A minibinder against a GNAT family N-acetyltransferase: a residue-by-residue design review

The surface covered by this binder is a patch of the target, a GNAT family N-acetyltransferase, where one face of a helix meets neighboring strands and loops. It mixes acidic and basic side chains with a few exposed aromatic rings. Every structure and every binding effect described here was computed; nothing was measured.

Target sequence: MPSLIHLDSVKETDASNLVRLYTDPKVRAYLGGPLDLEAAVQRAQLDISAEREIPFWVVRSRLGEHFAGVVSFDTHHDGFDVEVSYELLPEHCGKGYATEALTLALQYAREGLALKRVIAETQSRNEASIRLLNRVGMTLEREVVRFGHAQSIYVTTW
Starting binder sequence: FPFIALFRSLSEEEYKTLLREFKTFLSNMLAHGKITKEEYDLFIKVADALEAESPYSAGLSDAYDKASEGMTDSQKKLFNQLLGSFLRRFGK

Folding the sequences together gives this model.
Amino acid sequence: MPSLIHLDSVKETDASNLVRLYTDPKVRAYLGGPLDLEAAVQRAQLDISAEREIPFWVVRSRLGEHFAGVVSFDTHHDGFDVEVSYELLPEHCGKGYATEALTLALQYAREGLALKRVIAETQSRNEASIRLLNRVGMTLEREVVRFGHAQSIYVTTW
Amino acid sequence: FPFIALFRSLSEEEYKTLLREFKTFLSNMLAHGKITKEEYDLFIKVADALEAESPYSAGLSDAYDKASEGMTDSQKKLFNQLLGSFLRRFGK
């Protein structure tokens, strides 16, 4: 398939798009809701200035080089697993961007980071995210409750 | 201290929950060998100092600075990276 997006390092010029991502109620519907402006600005500044051993990427469309969203790895709340997270702006959903971004990120985790396992956590009611995780070959490993919501934890191993 | 606005966005209850869960996260990291015992002891001291403050306190940066005095720049950077990462996922 032709490439729809590329994963890019975060830049200072991404700041306003990051703030929009973190304040958008559709983006944040299953992530605890939109941040207020000052918190979103601070988070964007942290994202831009962080030194990282594991990636935080901007998803950019190849057509037009638009900021579509982010994909990143972090240490999961369990203190052990590497977790992949993704957020796309609503106008960039439904185009195969998230599928390609996750496929590239998981390939990097396996080949670039030599990881044997990666997880993803989503609210169990987030049907679109669950379909996406299944589409990229992840499988349900366990469920937990966090902040009053059932959470599904998906895994891939190599 | 780069978390002032993020902390102020929380209720007092959310703030206490955040720091309690962050300390559990640090304990899990120690148990899995992701941080050393020295790092864990230093980081818990800072988390305890922050928890003793209100998220709206003008003294938050001073409490952080005082509690982290014994840490190297590398250790402070790691603490901030872990807390920042934890904050990104809090409330999810």

On the target, the helix offered Glu38, Ala39, Gln42, Arg43, Leu46 and Asp47. Beside it lay the acidic strand residues Asp74 and Glu83, the loop from His76 to Phe80, and a further edge formed by Leu31, Glu121, Arg146, Phe147 and Gln151. The 92-residue binder met the target helix with its N-terminal segment, Pro2 to Leu6. Its second helix supplied Phe25, Asn28, Met29 and His32 to the His76–Phe80 loop. Its last helix and C-terminal tail, from Lys77 to Lys92, brought a run of basic residues to the target's acids. This starting design was the first parent.

The first step combined two substitutions, Leu6Thr and His32Phe. Binder Leu6, in the first helix, packed against target Ala39 and Gln42, and its backbone hydrogen-bonded to Gln42. Binder His32, in the second helix, lay against target Phe80. If the pair had to be summed up in a word, the prediction would be worse, and by a large margin, so the parent stayed as it was. Thr6 kept only marginal contact with Ala39 and Gln42, while Phe32 still packed against Phe80. A likely reason is the loss of greasy bulk at position 6, although the two changes were not separated.

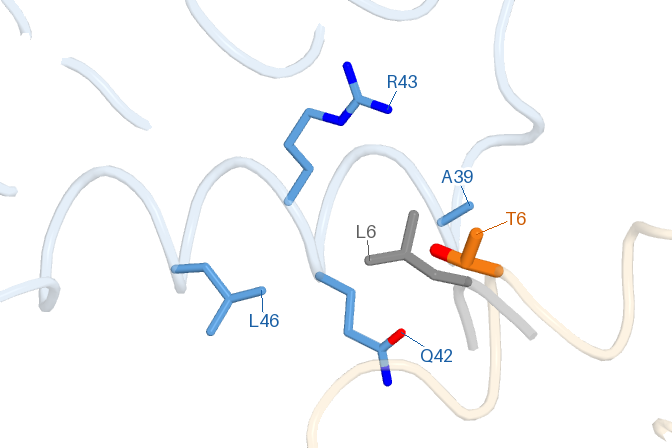
Leu6Thr in close-up, with the old side chain in gray, the new one in orange and target residues Ala39, Gln42, Arg43 and Leu46 in blue. Here and below, any dashes link polar atoms that lie close in one sampled model; the text goes by what most predictions agree on, which may be fewer bonds.

The second step was Leu42Arg, in the binder's third helix. Leu42 had no steady contact with the target. Scored against the parent, the variant's predicted binding was judged equivalent, and the parent was kept. Arg42 found no steady contact either, which probably explains why so drastic a change in polarity and charge made no difference.

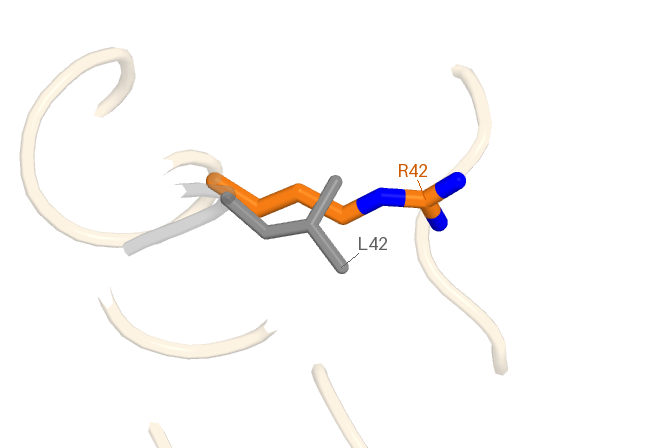
Leu42Arg in close-up, with no target residue near enough to be drawn.

The third step was Lys92Leu, at the binder's C-terminus. Lys92 packed against target Leu31, formed a salt bridge with Glu83, and hydrogen-bonded through its side chain to the backbone of Glu121 and through its own backbone to Gln151. The predicted binding call was unchanged relative to the parent, which was retained. Leu92 lost all of those contacts and made only a backbone hydrogen bond to Arg43. New contacts arose elsewhere, including binder Phe25 against His76 and binder Arg88 against Phe56, and these may have offset the loss.

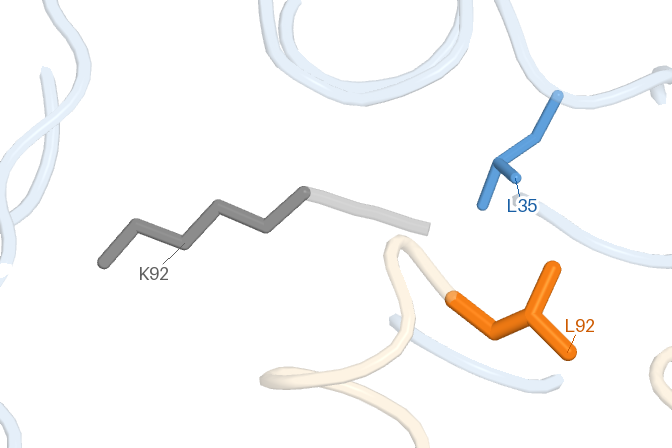
Lys92Leu in close-up, with the old binder laid onto the new pose and target residue Leu35 drawn.

The fourth step paired Arg89Ala with Phe90Glu, where the last helix runs into the tail. Binder Arg89 formed salt bridges with target Asp74 and Glu83 and packed against His77; binder Phe90 packed against Phe147. On this prediction, the pair would make binding much weaker, and the parent was kept. Ala89 retained only a backbone hydrogen bond to Arg146, and Glu90 formed a salt bridge with that same arginine. The new ionic contact evidently did not compensate. The loss of the side-chain contacts with the two acids is a plausible cause, but the shares of the two substitutions cannot be told apart.

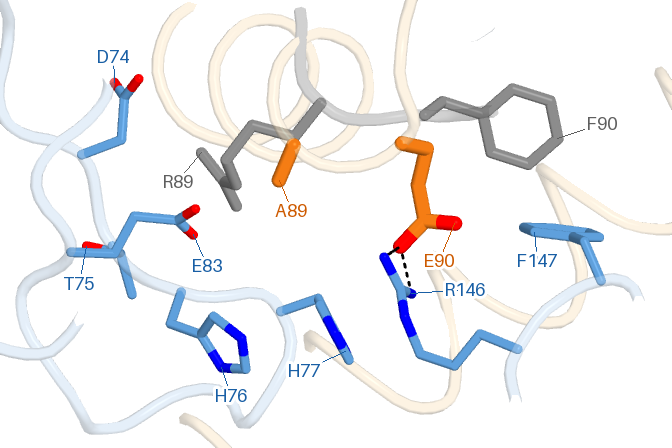
Arg89Ala and Phe90Glu in close-up, with target residues Asp74, Thr75, His76, His77, Glu83, Arg146 and Phe147.

The fifth step combined Phe86Trp and Phe90His. Binder Phe86, in the last helix, packed against target His77, and Phe90 again lay against Phe147. In a word, the predicted result was worse, so neither change was carried forward. Trp86 still packed against His77, but His90 left Phe147 and made only slight contact with Leu31. The lost aromatic contact at Phe147 may have contributed, though the larger ring at position 86 was not tested alone.

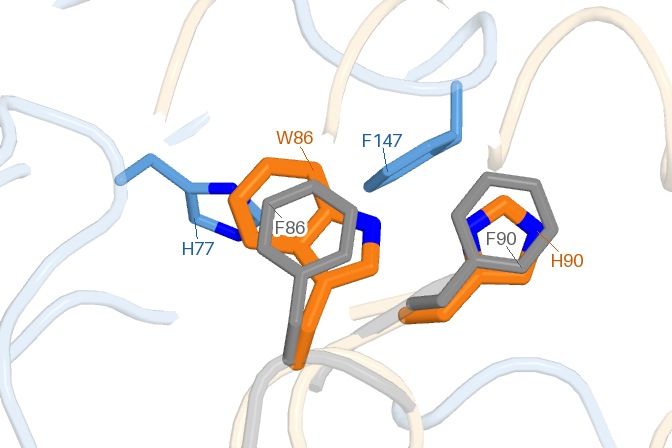
Phe86Trp and Phe90His in close-up, with target residues His77 and Phe147.

The sixth step was Phe3Leu, in the loop before the binder's first helix. Phe3 packed against target Leu46. Scored against the parent, the variant was judged worse in predicted binding, and Phe3 stayed. Leu3 still touched Leu46, but the neighboring binder Pro2 no longer did. Elsewhere, binder Arg88 gained a hydrogen bond to Tyr22. The smaller, non-aromatic side chain probably covered Leu46 less fully.

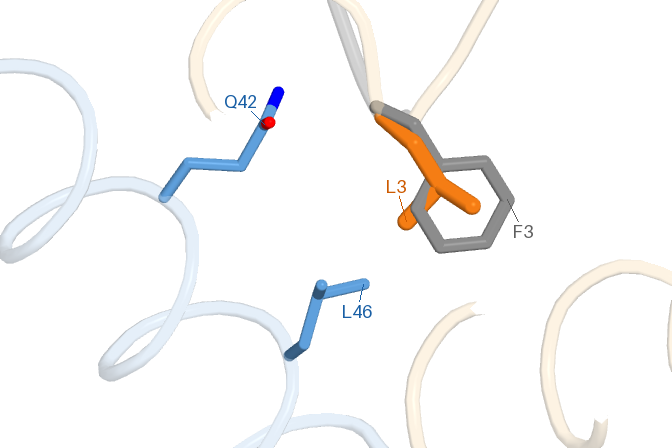
Phe3Leu in close-up, with target residues Gln42 and Leu46.

The seventh step was Arg88Glu, in the last helix. Binder Arg88 packed against target Arg43 and formed salt bridges with Asp47 and Asp74. The predicted binding call was weakened relative to the parent, and strongly so; Arg88 was retained. Glu88 did form a salt bridge with Arg43, but it also placed its negative charge close to Asp47 and Asp74. Repulsion from those two acids, in place of attraction, is the likely reason.

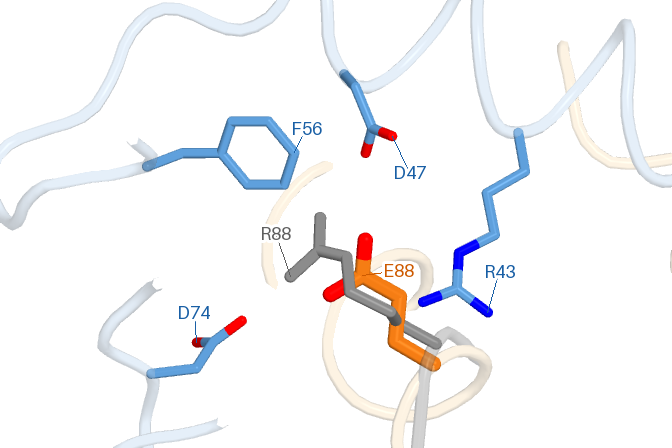
Arg88Glu in close-up, with target residues Arg43, Asp47, Phe56 and Asp74.

The eighth step was Arg89His. As before, Arg89 held salt bridges with Asp74 and Glu83 and packed against His77. On this prediction, the substitution would make binding stronger, so His89 was carried forward into a new parent. His89 hydrogen-bonded to Asp74 and packed against Asp74 and Glu83. Around it, binder Ser85 now packed against Asp74 and binder Glu21 formed a salt bridge with Arg146, while binder Lys92 lost its hydrogen bond to the backbone of Glu121. The contacts do not clearly explain the gain; one possibility is that the more compact ring suited the space beside the acids while keeping a polar link to Asp74.

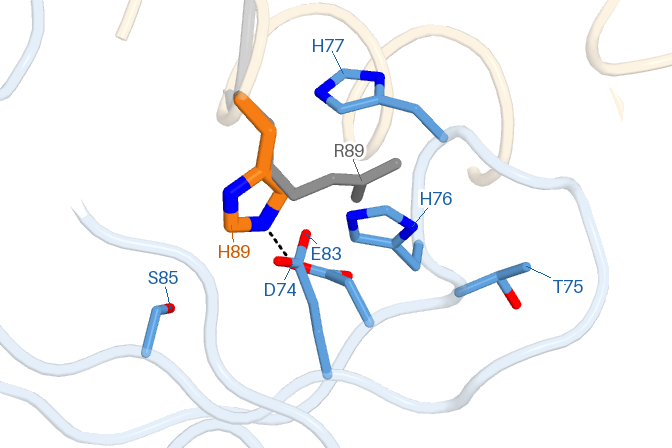
Arg89His in close-up, with target residues Asp74, Thr75, His76, His77, Glu83 and Ser85.

The ninth step, made on the parent with His89, combined Met29Thr and His89Asn. Binder Met29, in the second helix, packed against target Gly79; His89 made the contacts with Asp74 and Glu83 just described. Summed up in a word, the pair was predicted to be worse, and the parent stood. Thr29 still packed against Gly79. Asn89 hydrogen-bonded to Glu83 but gave up Asp74, and binder Arg88 lost its hydrogen bond to Tyr22. Losing the ring and the link to Asp74 may have mattered, but the smaller side chain at position 29 could also have contributed.

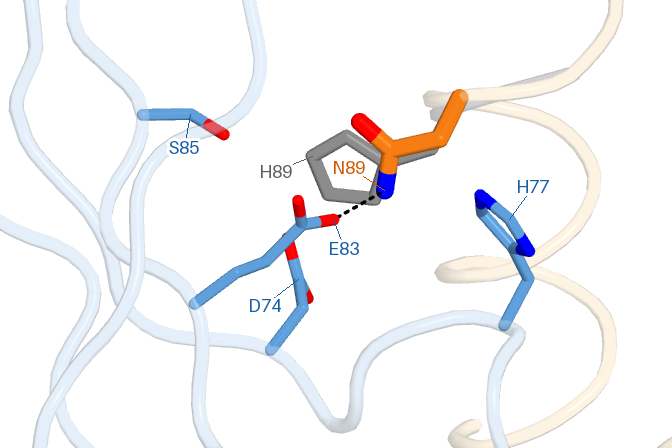
His89Asn in close-up, with target residues Asp74, His77, Glu83 and Ser85.

The tenth step combined Arg88Asp and Lys92Met. In this parent, binder Arg88 formed a salt bridge with target Asp47, hydrogen-bonded to Tyr22 and packed against Arg43 and Phe56. Lys92 packed against Leu31, with a backbone hydrogen bond to Gln151. Scored against the parent, the variant was judged far worse in predicted binding, and both original residues remained. Met92 kept both contacts of Lys92. Asp88 formed a salt bridge with Arg43 but sat close to the like-charged Asp47 and Asp74. That repulsion is the likelier cause, though the pair was not split.

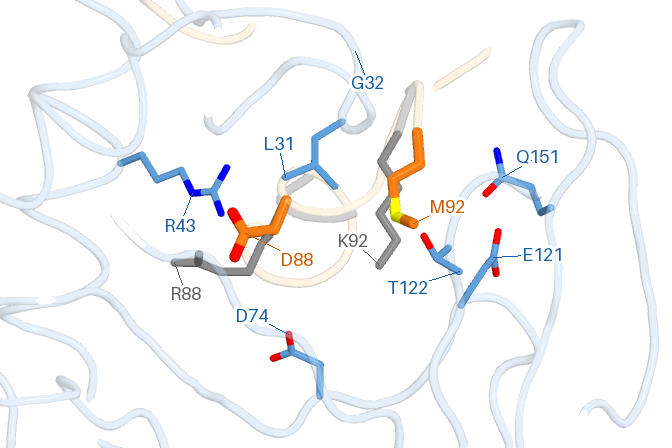
Arg88Asp and Lys92Met in close-up, with target residues Leu31, Gly32, Arg43, Asp74, Glu121, Thr122 and Gln151.

The eleventh step combined Ile4Ser and Lys92Arg. Binder Ile4, at the start of the first helix, contributed a backbone hydrogen bond to target Gln42, and Lys92 had the contacts with Leu31 and Gln151 noted above. The predicted binding call was improved relative to the parent, so Ser4 and Arg92 joined His89 in a new parent. Ser4 kept the backbone bond and added a side-chain hydrogen bond to Gln42. Arg92 formed salt bridges with Glu83 and Glu121 and packed against Leu31, Glu121 and Phe147, despite lying near the like-charged Arg146. Added polar and ionic contacts plausibly account for the gain, but it cannot be assigned to either substitution.

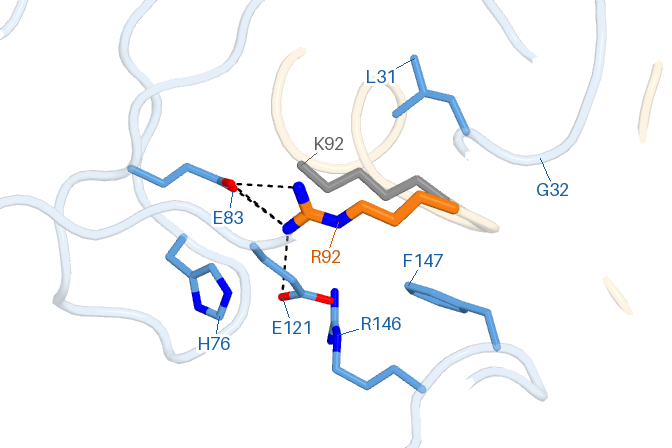
Lys92Arg in close-up, with target residues Leu31, Gly32, His76, Glu83, Glu121, Arg146 and Phe147.

The twelfth step was Lys34Arg, in the loop after the binder's second helix. Lys34 packed against target Phe80. On this prediction, the substitution would make binding no different, and Lys34 was kept. Arg34 still packed against Phe80 and added a hydrogen bond to its backbone. The positive charge and the main contact were both preserved, which fits the flat result.

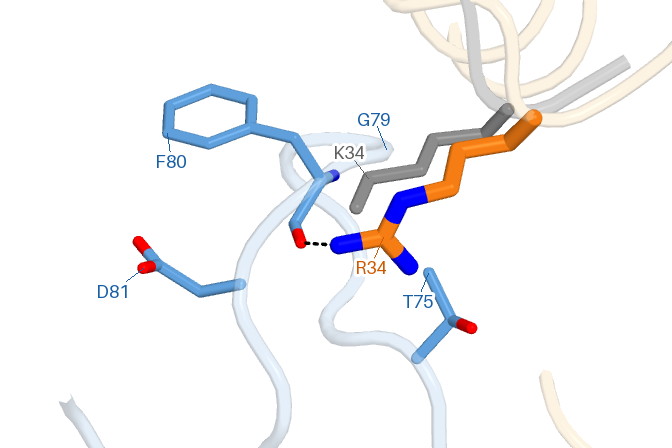
Lys34Arg in close-up, with target residues Thr75, Gly79, Phe80 and Asp81.

The thirteenth step was Phe86Thr. In this parent, Phe86 packed against target His77 and also hydrogen-bonded to it through its backbone. In a word, the predicted effect was neutral, so the parent was unchanged. Thr86 had no steady contact with the target. Binder Glu21, however, regained its salt bridge with Arg146 and packed against Phe147, which may have made up for the loss.

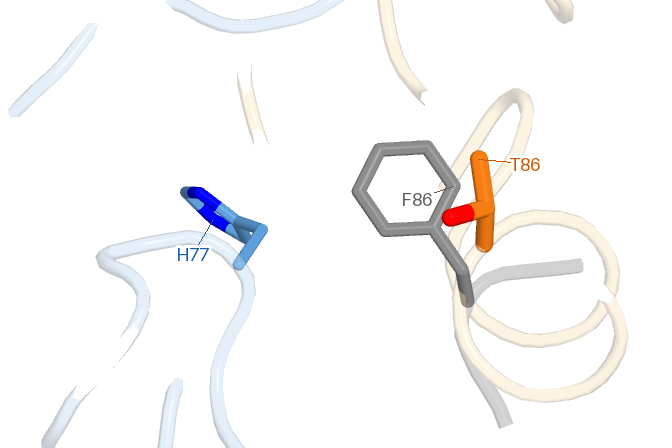
Phe86Thr in close-up, with target residue His77.

The fourteenth step combined Thr24Glu and Lys34Arg. Binder Thr24, in the second helix, had no steady contact with the target; Lys34 lay against Phe80. Scored against the parent, the pair was judged equivalent in predicted binding, and neither change was adopted. Glu24 also lacked a steady contact, while Arg34 again packed against Phe80 and hydrogen-bonded to its backbone. The lack of contact at position 24 and the like-for-like charge at position 34 fit this outcome.

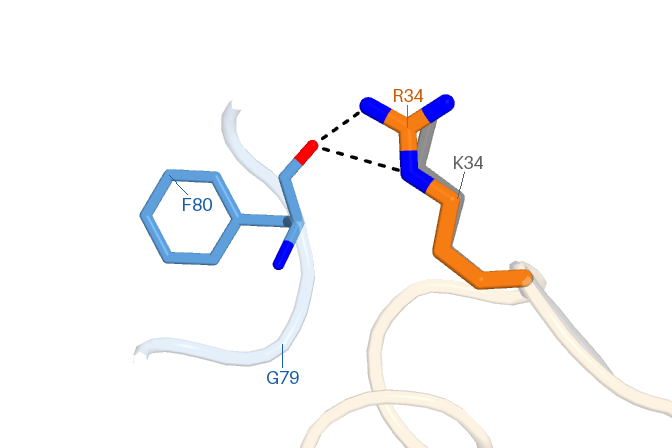
Lys34Arg in close-up, from the variant that also carried Thr24Glu, with target residues Gly79 and Phe80.

The fifteenth step was Met29Leu. Met29 packed against target Gly79. The predicted binding call was unchanged relative to the parent, and Met29 stayed. Leu29 held the same contact, and binder His32 now touched Gly79 as well. One hydrophobic side chain of similar size had replaced another, a likely reason for the small effect.

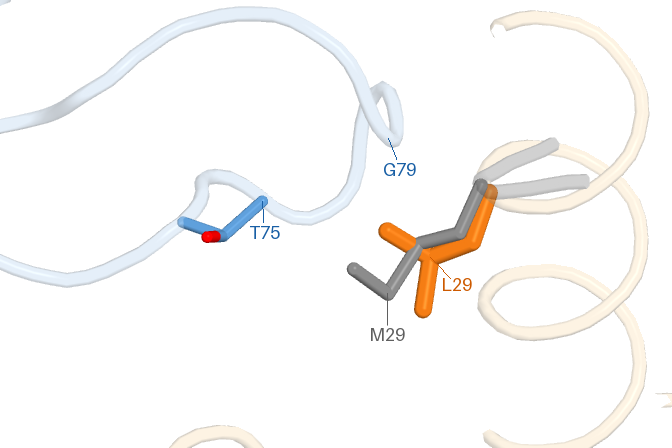
Met29Leu in close-up, with target residues Thr75 and Gly79.

The sixteenth step was Lys34His. Lys34 packed against Phe80, as before. On this prediction, binding would be no different, and the parent was retained. His34 kept the contact with Phe80, which probably mattered more than the exact side chain making it.

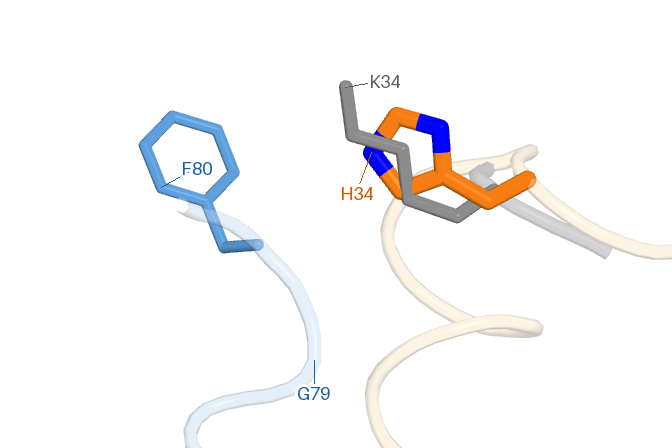
Lys34His in close-up, with target residues Gly79 and Phe80.

The seventeenth step combined Lys34Arg and Phe86His. Lys34 lay against Phe80, and Phe86 packed against His77 with its backbone hydrogen bond to the same residue. Summed up in a word, the pair was predicted to be neutral, and the parent stood. Arg34 again reached the backbone of Phe80, while His86 made only slight contact with His77. Binder Thr24 now packed against His77 and Glu21 formed its salt bridge with Arg146, so other contacts may have covered for the weakened one.

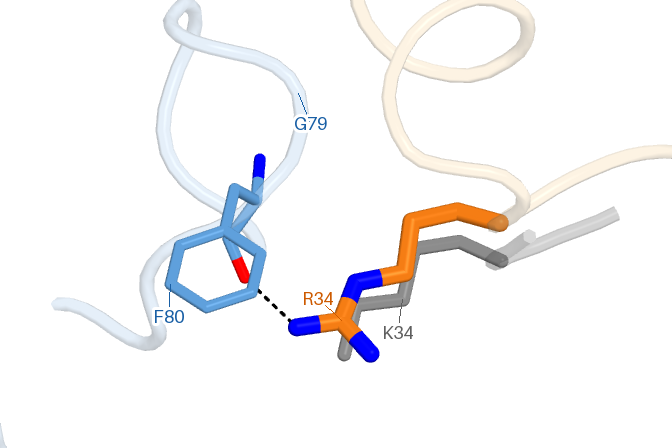
Lys34Arg in close-up, from the variant that also carried Phe86His, with target residues Gly79 and Phe80.

The best design overall was therefore the parent set at the eleventh step, carrying Ile4Ser, Arg89His and Lys92Arg. It was predicted to bind better than the starting design.

Final binder sequence: FPFSALFRSLSEEEYKTLLREFKTFLSNMLAHGKITKEEYDLFIKVADALEAESPYSAGLSDAYDKASEGMTDSQKKLFNQLLGSFLRHFGR

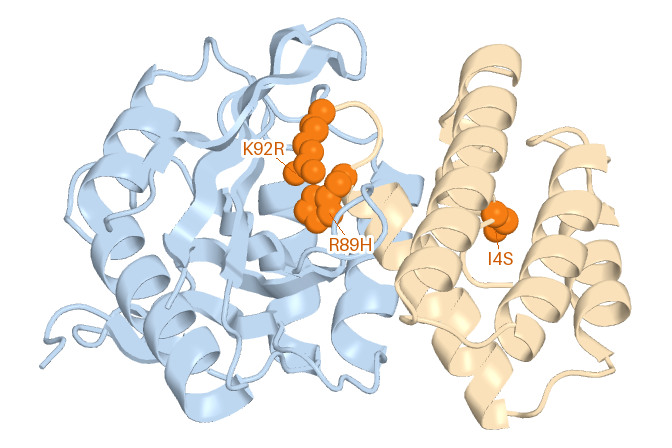
The whole final complex, with the target in pale blue, the binder in pale orange and the side chains that differ from the start as orange spheres.

Taken together, the predictions favor a binder that meets this target's acids with well-placed basic or polar side chains and covers its helix with hydrophobic ones. Position 88 gave the firmest lesson: arginine suited the surroundings of Asp47 and Asp74, whereas glutamate alone, and aspartate in a pair, were strongly disfavored even though each bonded to Arg43. At position 89, histidine was favored over arginine; alanine and asparagine did poorly, but only alongside other changes.

Near the target helix, phenylalanine was favored over leucine at position 3. Leucine at position 6 seems worth keeping, and serine at position 4 worth keeping with arginine at 92, though neither point was tested in isolation. Position 92 itself tolerated leucine in the starting design, so a positive charge there looks helpful at most, not essential. Phenylalanine at position 90 is the cautious choice, since both departures from it came in weakened pairs.

Other positions looked permissive. Position 34 accepted lysine, arginine or histidine against Phe80, and position 29 accepted methionine or leucine. Position 86 tolerated threonine, and histidine in a pair, so its contact with His77 does not appear critical. Positions 24 and 42, which lacked steady contact, offered little leverage. What the predictions most clearly advise against is negative charge beside Asp47 and Asp74; they also caution against trimming the hydrophobic cover over Leu46.